Side-chain replacements in a minibinder against a Nocardia cupin domain-containing protein

The starting design is a 64-residue minibinder that lays its fourth strand along a strand of the target, a cupin domain-containing protein from Nocardia, and rests its first helix on the neighbouring surface. All structures and outcomes described here are computed predictions, and none comes from an experiment.

Target sequence, which may be one domain of the protein: MTFSYHGRRYGFRPNPAPATRTASRILLRFGLARWEFVLRQTVVAPGGQSGWHYHDGTLFVLVTGGALDHPKADCTPVTIRPWRIFREPSGPGHAHLARNSGARPLTLTVVYVNPKGSPLSRSIPPPACAGEPSARDPGH

Starting binder sequence: MEFAVQVDDSPDLDQPIRVRNSDGEIVEIPPIFRRFAEDGMTLQFQGTDFVRRDGKWWIVRPAA

Predicted starting complex, target first:
């Protein structure tokens, strides 16, 4: 469903922006009971990004190179430098973006503690703060 | 069904990876992704999803 306001189209279910300029591989994957543990390496070229998303599981993320521009769902800006581990909480209330705003490759090593049978991420449309003209510096 | 799209077989890690997109045009993937080119790797570039298999890049076609 869509409608117009001030000449702009608004959608209740706009298409998520796809990831771009990113490459990933899974180094280890195994299940234990109802959980799946995944070790994933990701590389993001300059100007690349993950697309907005959230996870069903909890993630532990290590930045191994470059700098991670990691805005949260309210577009609060976050920058994470190499050799920092942080925990990514699960759930649609914890949507986020991983973006390389720098000139060097961004490299990540990620451990997923994911419910078995769930995808590793769920794409969503960008939050309103990321697409509005007043958000010229995306908090992501 | 996947289709192999890499048109370049260069062993030089500093050379871009040349692939044919769905419009038939040759695009160049940055060399950083050649350095990380291992089987099982997935790559999202310019709106296209690729997978590396058997030493080559393949377009991942979404289900209908």
């Amino acid at each position: 469903m869509t409608f117009s306001y001030h000449g702009r189209r608004y959608g209740f279910r706009p298409n998520p922006a796809p990831a771009t300029r990113t490459a990933s591989r899974i180094l280890l994957r195994f299940g234990l009971a109802r959980w799946e543990f995944v070790l994933r390496q990701t590389v993001v070229a300059p100007g690349g990004q993950s697309g907005w998303h959230y996870h069903d599981g909890t993630l532990f993320v290590l930045v191994t190179g470059g700098a991670l521009d990691h805005p949260k769902a309210d577009c609060t800006p976050v920058t994470i430098r190499p050799w920092r581990i942080f925990r990514e909480p699960s759930g649609p209330g914890h949507a986020h973006l991983a973006r390389n705003s720098g000139a060097r490759p961004l490299t990540l090593t990620v451990v997923y503690v994911n419910p078995k049978g769930s995808p590793l991420s769920r794409s969503i449309p960008p939050p309103a703060c990321a697409g509005e003209p007043s958000a010229r510096d995306p908090g992501h | 069904m996947e289709f192999a799209v890499q048109v370049d077989d260069s062993p030089d890690l500093d050379q871009p990876i040349r692939v044919r997109n769905s419009d038939g045009e040759i695009v160049e993937i940055p060399p950083i992704f050649r350095r990380f080119a291992e089987d099982g790797m997935t790559l999202q570039f310019q709106g296209t999803d690729f997978v590396r298999r058997d030493g080559k890049w393949w377009i991942v076609r979404p289900a209908a």

The strands pair through backbone hydrogen bonds, from binder Thr42 to target Ser24 and from binder Gln44 to target Arg21 and Thr22. Alongside them, binder Met41 and Leu43 touch target Ala23, and binder Phe45 lies against target Arg21. The binder helix sets Ile32, Phe33 and Phe36 around target Val43, while binder Glu38 forms a salt bridge with target Arg25. Each mutant is made from, and compared with, the best design so far, called the parent.

The F33D mutant, altered in the helix, ranks worse than the starting design. Binder Phe33 covers target Arg21, Thr22, Ala23, Val43 and Ala45, whereas with aspartate the binder cannot be placed reliably. A short, charged side chain probably suits this largely nonpolar patch poorly.

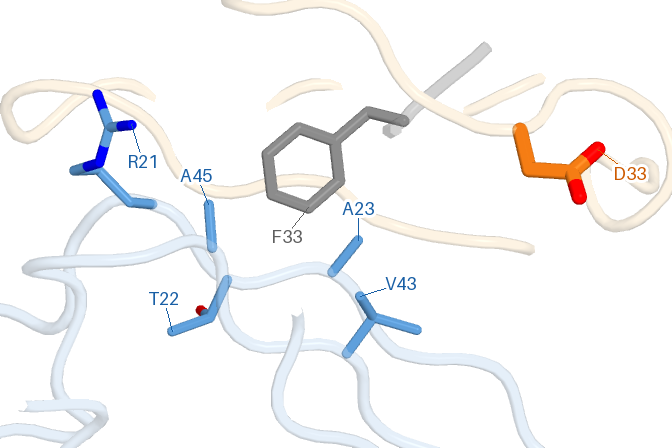
F33D laid onto the parent's pose, with the old side chain in gray, the new one in orange and target Arg21, Thr22, Ala23, Val43 and Ala45 in blue. The close-ups each come from a single predicted structure, whose polar contacts are dashed; the text counts only contacts that most of the models share.

With F45D, in the fourth strand, predicted affinity rises. The phenylalanine only leaned on target Arg21; the aspartate keeps that contact and adds a hydrogen bond to the arginine's backbone. Binder Pro30 also comes to rest on Arg21. The new bond, and perhaps a negative charge near the arginine, may account for the gain. This mutant becomes the parent.

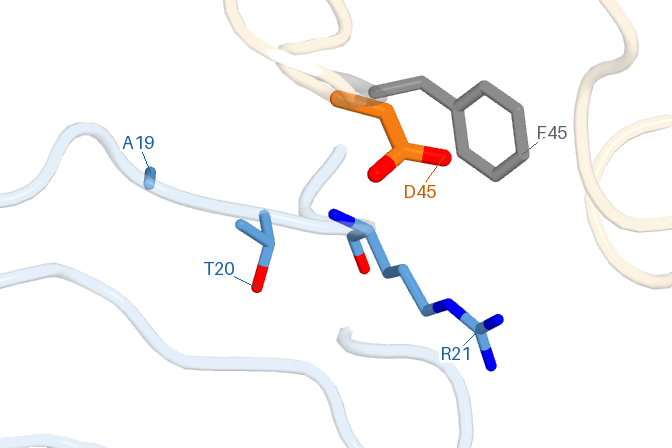
F45D beside target Ala19, Thr20 and Arg21.

Pairing L43V with Q44H in the same strand gives a mutant that ranks far better. Binder Val43 only grazes target Thr22 and Ala23, where the leucine sat snugly. Binder His44 gives up the glutamine's contact with target Ala19 but keeps its backbone bonds, settles against Thr22 and Ala23, and hydrogen-bonds to target Ser24. The binder shifts, gaining a salt bridge from its Glu28 to target Arg21 and a backbone bond from its Gln46 to target Ala19, while its Ile32, Phe36 and Glu38 lose some packing. Longer strand pairing and new polar contacts plausibly outweigh those losses, though this mutant does not separate the two replacements. Both are carried forward with F45D.

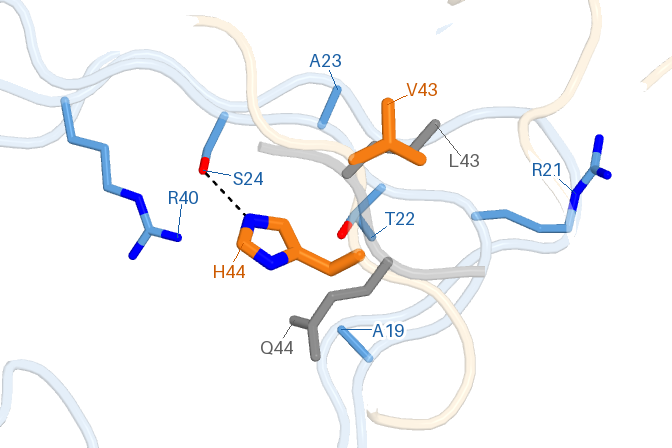
Q44H and L43V with target Ala19, Arg21, Thr22, Ala23, Ser24 and Arg40.

D45F restores the original phenylalanine, and predicted affinity falls sharply. The ring cannot make the hydrogen bond from binder Asp45 to the backbone of target Arg21, and no dependable binding arrangement emerges. This supports the value of aspartate here, and the parent keeps it.

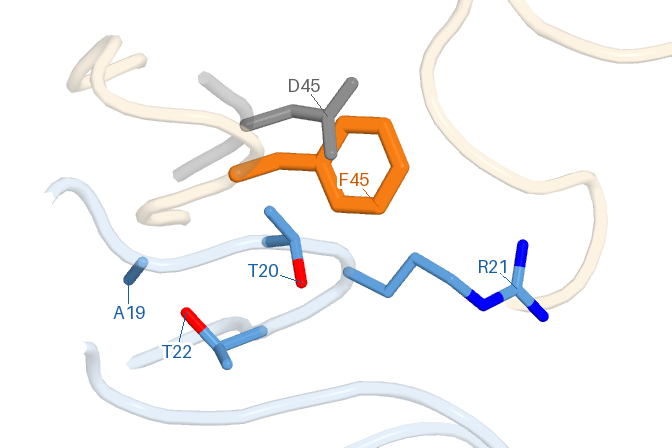
D45F laid onto the parent's pose, near target Ala19, Thr20, Arg21 and Thr22.

The strand replacement T42K ranks worse. Lysine keeps the threonine's backbone bond to target Ser24, although binder His44 loses its contact with target Ala23. Threonine branches at its beta carbon and favors an extended backbone, so it may hold the strand in shape better.

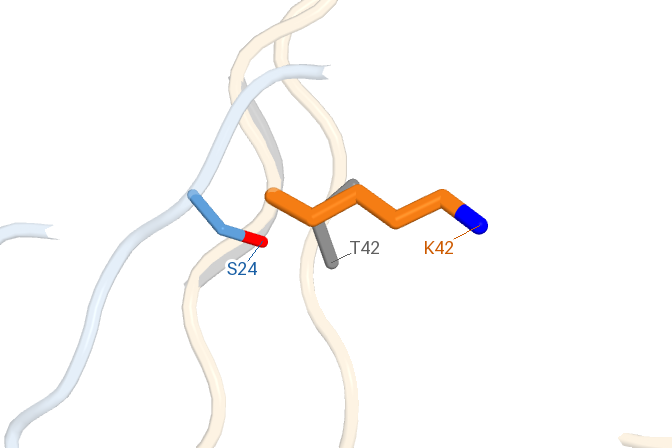
T42K opposite target Ser24.

Predicted affinity is about unchanged when F33L and M41L are made together. The smaller Leu33 still touches target Arg21, Thr22 and Ala45 but no longer reaches Ala23 or Val43. Binder Leu41 extends the methionine's contact with target Ala23 to Ser24 and Arg25. As the binder moves, its Phe36 meets target Val43 and its Glu38 loses the salt bridge to Arg25. Gains and losses appear to cancel, and the parent is retained.

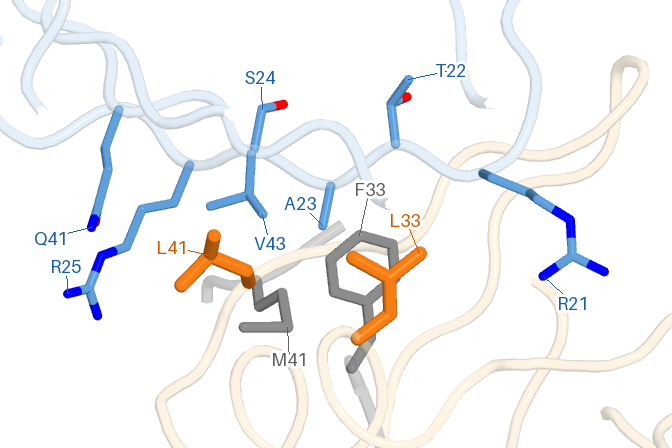
F33L and M41L with target Arg21 through Arg25, Gln41 and Val43.

A mutant carrying E28L in the third strand and Q46N in a loop ranks worse. Binder Asn46 preserves the backbone bond to target Ala19, but Leu28 makes no lasting contact in place of the salt bridge to target Arg21. The binder shifts and regains some helix packing. The missing charge pair is the likelier cause, although neither replacement is tested alone.

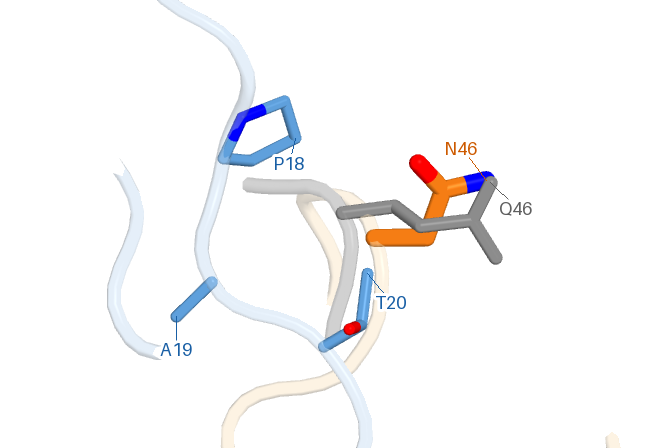
Q46N near target Pro18, Ala19 and Thr20.

The loop replacements P30R and E38D together bring a large fall in predicted affinity. Binder Asp38 maintains the salt bridge to target Arg25. Binder Arg30 touches target Arg21 as the proline did, but now puts two positive charges close together, and in the shifted complex binder Glu28 loses its bridge to that arginine. Repulsion is a reasonable explanation, though the shorter acid may contribute.

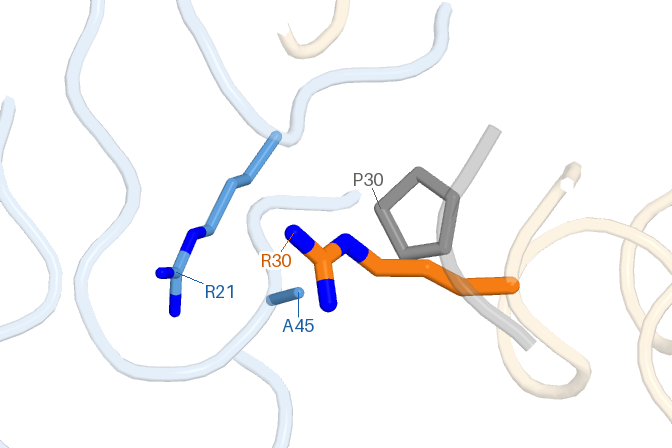
P30R with target Arg21 and Ala45.

Combining T42S with the loop replacement G47I ranks far worse. In the parent, Thr42 pairs with target Ser24 and Gly47 just brushes target Pro18 and Ala19; the mutant's position on the target is uncertain. Serine may loosen the strand, or isoleucine may restrict a loop that relies on glycine's flexibility.

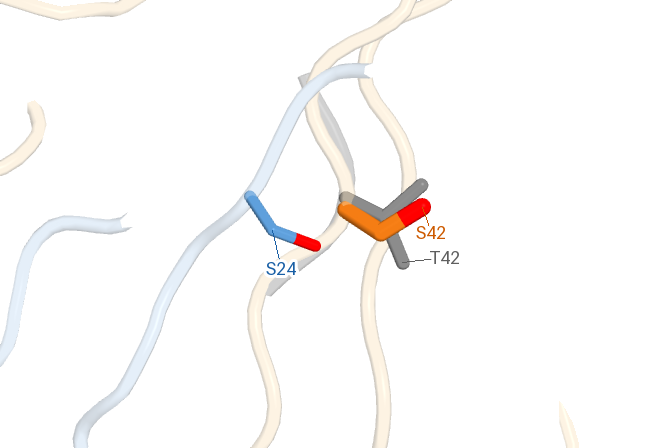
T42S, from the double mutant, beside target Ser24.

When T42S is made alone, predicted affinity falls steeply. The backbone bond to target Ser24 survives, but the binder moves, and its Glu28 and Pro30 both let go of target Arg21. Serine is therefore enough to cause a large loss. Like lysine, it lacks threonine's beta branch, which fits a role for Thr42 in shaping the strand; the local contact alone does not explain the result.

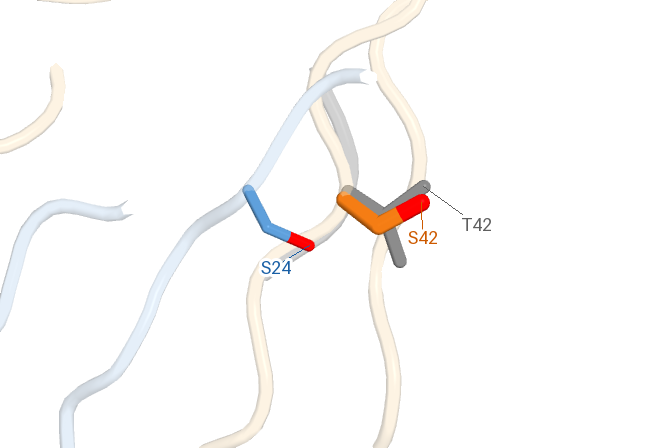
T42S as a single replacement, beside target Ser24.

The mutant with M41W and G47I ranks far worse than the parent. Tryptophan spreads from target Ala23 onto Ser24, Arg25, Gln41 and Val43, while binder Ile47 only skims target Pro18. The binder is displaced and loses the bridge from its Glu28 to target Arg21. The bulky ring or the loss of glycine could be responsible, and in either case broader contact does not compensate.

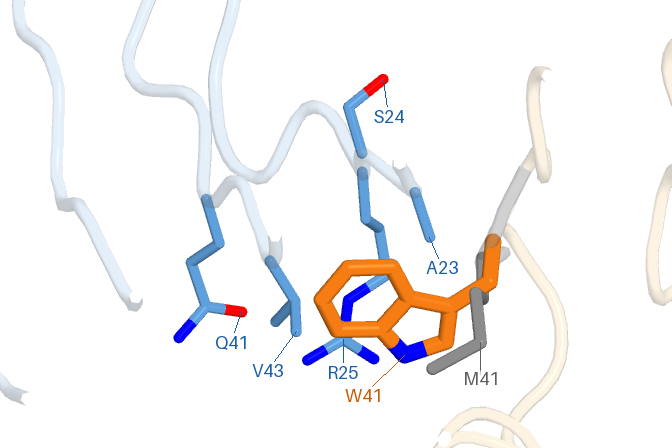
M41W with target Ala23, Ser24, Arg25, Gln41 and Val43.

With H44Q and D45Y together, predicted affinity drops markedly. No trustworthy complex is obtained, in contrast to the parent, where His44 bonds to target Ser24 and Asp45 to the backbone of target Arg21. The result resembles that of D45F, another aromatic ring in place of the aspartate, but removing the histidine may matter as well.

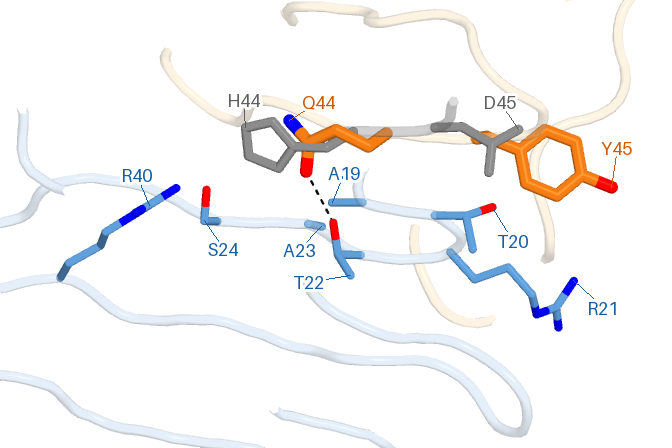
H44Q and D45Y with target Ala19 through Ser24 and Arg40.

Q46L ranks about level with the parent and is not carried forward. Leucine keeps the backbone bond to target Ala19 and adds a contact with target Thr20 as the binder shifts. Glutamine, asparagine and leucine all make this bond, suggesting that the position works mainly through its backbone.

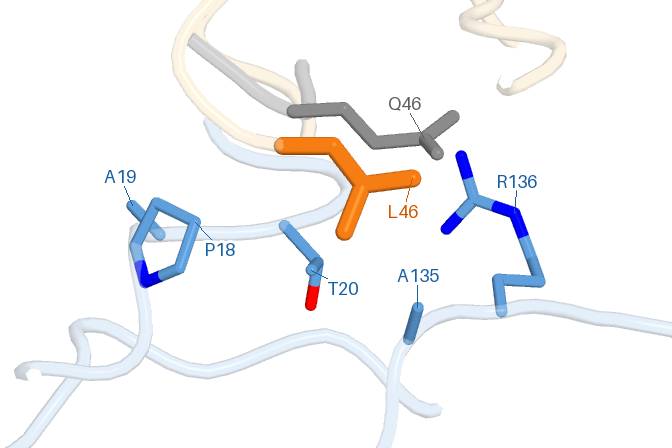
Q46L among target Pro18, Ala19, Thr20, Ala135 and Arg136.

The helix replacement F33K lowers predicted affinity greatly. Lysine scarcely reaches target Arg21 and leaves the rest of the phenylalanine's patch. The binder relocates, with its Phe3 meeting target Tyr10 and its Val19 meeting target Phe3. Both charges tried at position 33 fare poorly, while leucine is tolerated alongside M41L, so the patch seems to need a nonpolar partner.

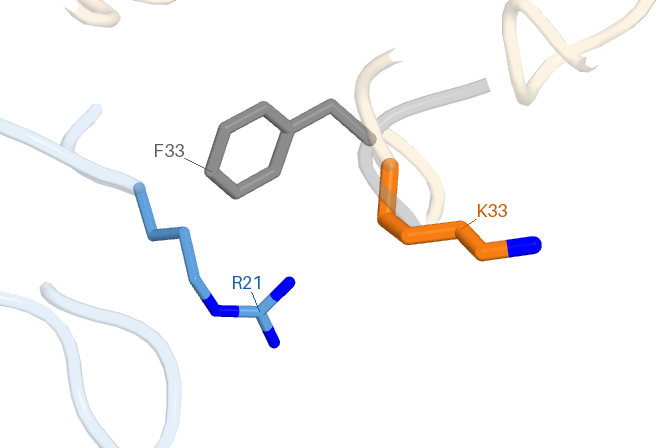
F33K near target Arg21, with the parent binder laid onto the new pose.

M41R, in the fourth strand, ranks far worse. The arginine reaches past target Ala23 to Ser24 and Arg25, bringing its positive charge close to that of Arg25. The binder shifts, and its Glu28 and Glu38 both lose their salt bridges. As with Arg30, repulsion from a target arginine is a likely cause.

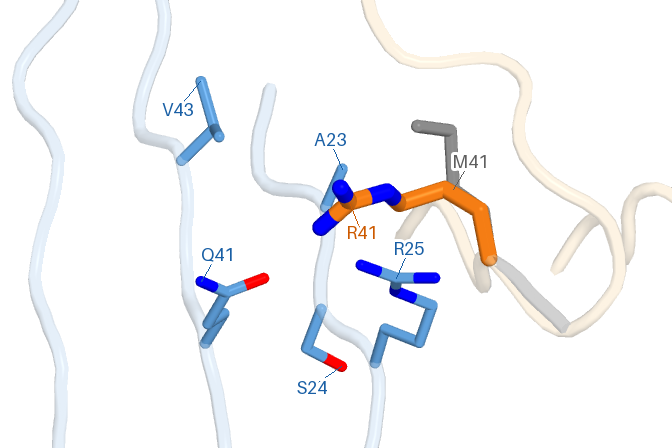
M41R with target Ala23, Ser24, Arg25, Gln41 and Val43.

Predicted affinity falls a long way with H44E. Glutamate retains the backbone bonds to target Arg21 and Thr22, but touches Ala19 instead of lying on Thr22 and Ala23 and bonding to Ser24. The binder moves and its Glu28 bridge breaks. Because only the histidine is replaced, its side chain evidently matters, and an added acid is not automatically helpful on this arginine-bearing surface.

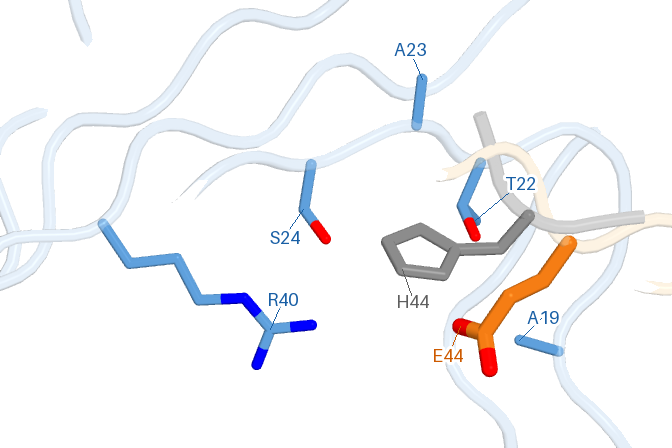
H44E with target Ala19, Thr22, Ala23, Ser24 and Arg40.

The mutant combining I32V and H44T ranks far worse. Binder Val32 keeps the contact with target Pro105 and adds Ala45. Binder Thr44 behaves like the glutamate, preserving the backbone pairing and touching target Ala19 without bonding to Ser24, and the shifted binder again loses its Glu28 bridge. That resemblance points to position 44, although I32V may share in the loss.

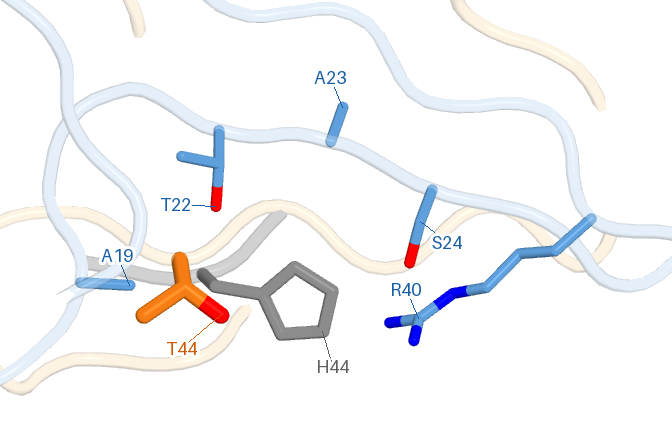
H44T with target Ala19, Thr22, Ala23, Ser24 and Arg40.

The best design overall carries L43V, Q44H and F45D. It ranks far better than the starting design, and its interface is predicted with confidence.

Final binder sequence: MEFAVQVDDSPDLDQPIRVRNSDGEIVEIPPIFRRFAEDGMTVHDQGTDFVRRDGKWWIVRPAA

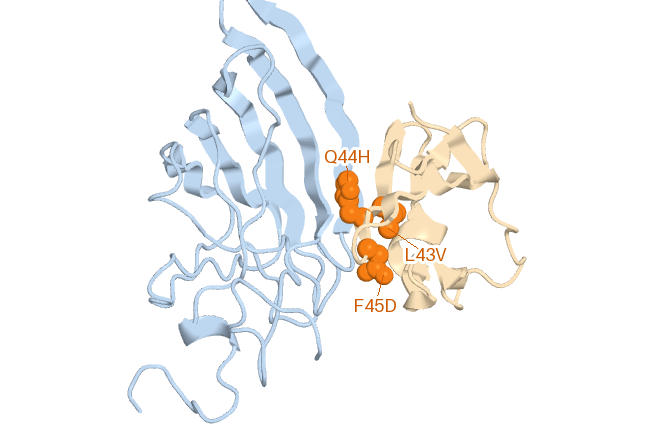
The whole final complex, with the target in pale blue, the binder in pale orange and the side chains that differ from the start as orange spheres.

Against this target, the predictions favor a binder strand whose positions 42, 44 and 46 pair with the target backbone between Ala19 and Ser24. They favor threonine at 42, probably for strand shape; histidine at 44, which lies on target Thr22 and Ala23 and bonds to Ser24; and aspartate at 45, which bonds to the backbone of target Arg21. Position 46 accepts leucine as readily as glutamine, and the separate value of Val43 is untested.

Around that strand, the favored binder has a nonpolar side chain such as phenylalanine at 33, Ile32 against target Pro105, and a medium-sized nonpolar residue at 41 over target Ala23. Its Glu28 and Glu38 pair with target Arg21 and Arg25, and every mutant seen to lose the Glu28 bridge ranks lower. The predictions disfavor charge at 33, serine or lysine at 42, glutamate at 44 and an aromatic ring at 45, as well as positive charge next to either target arginine.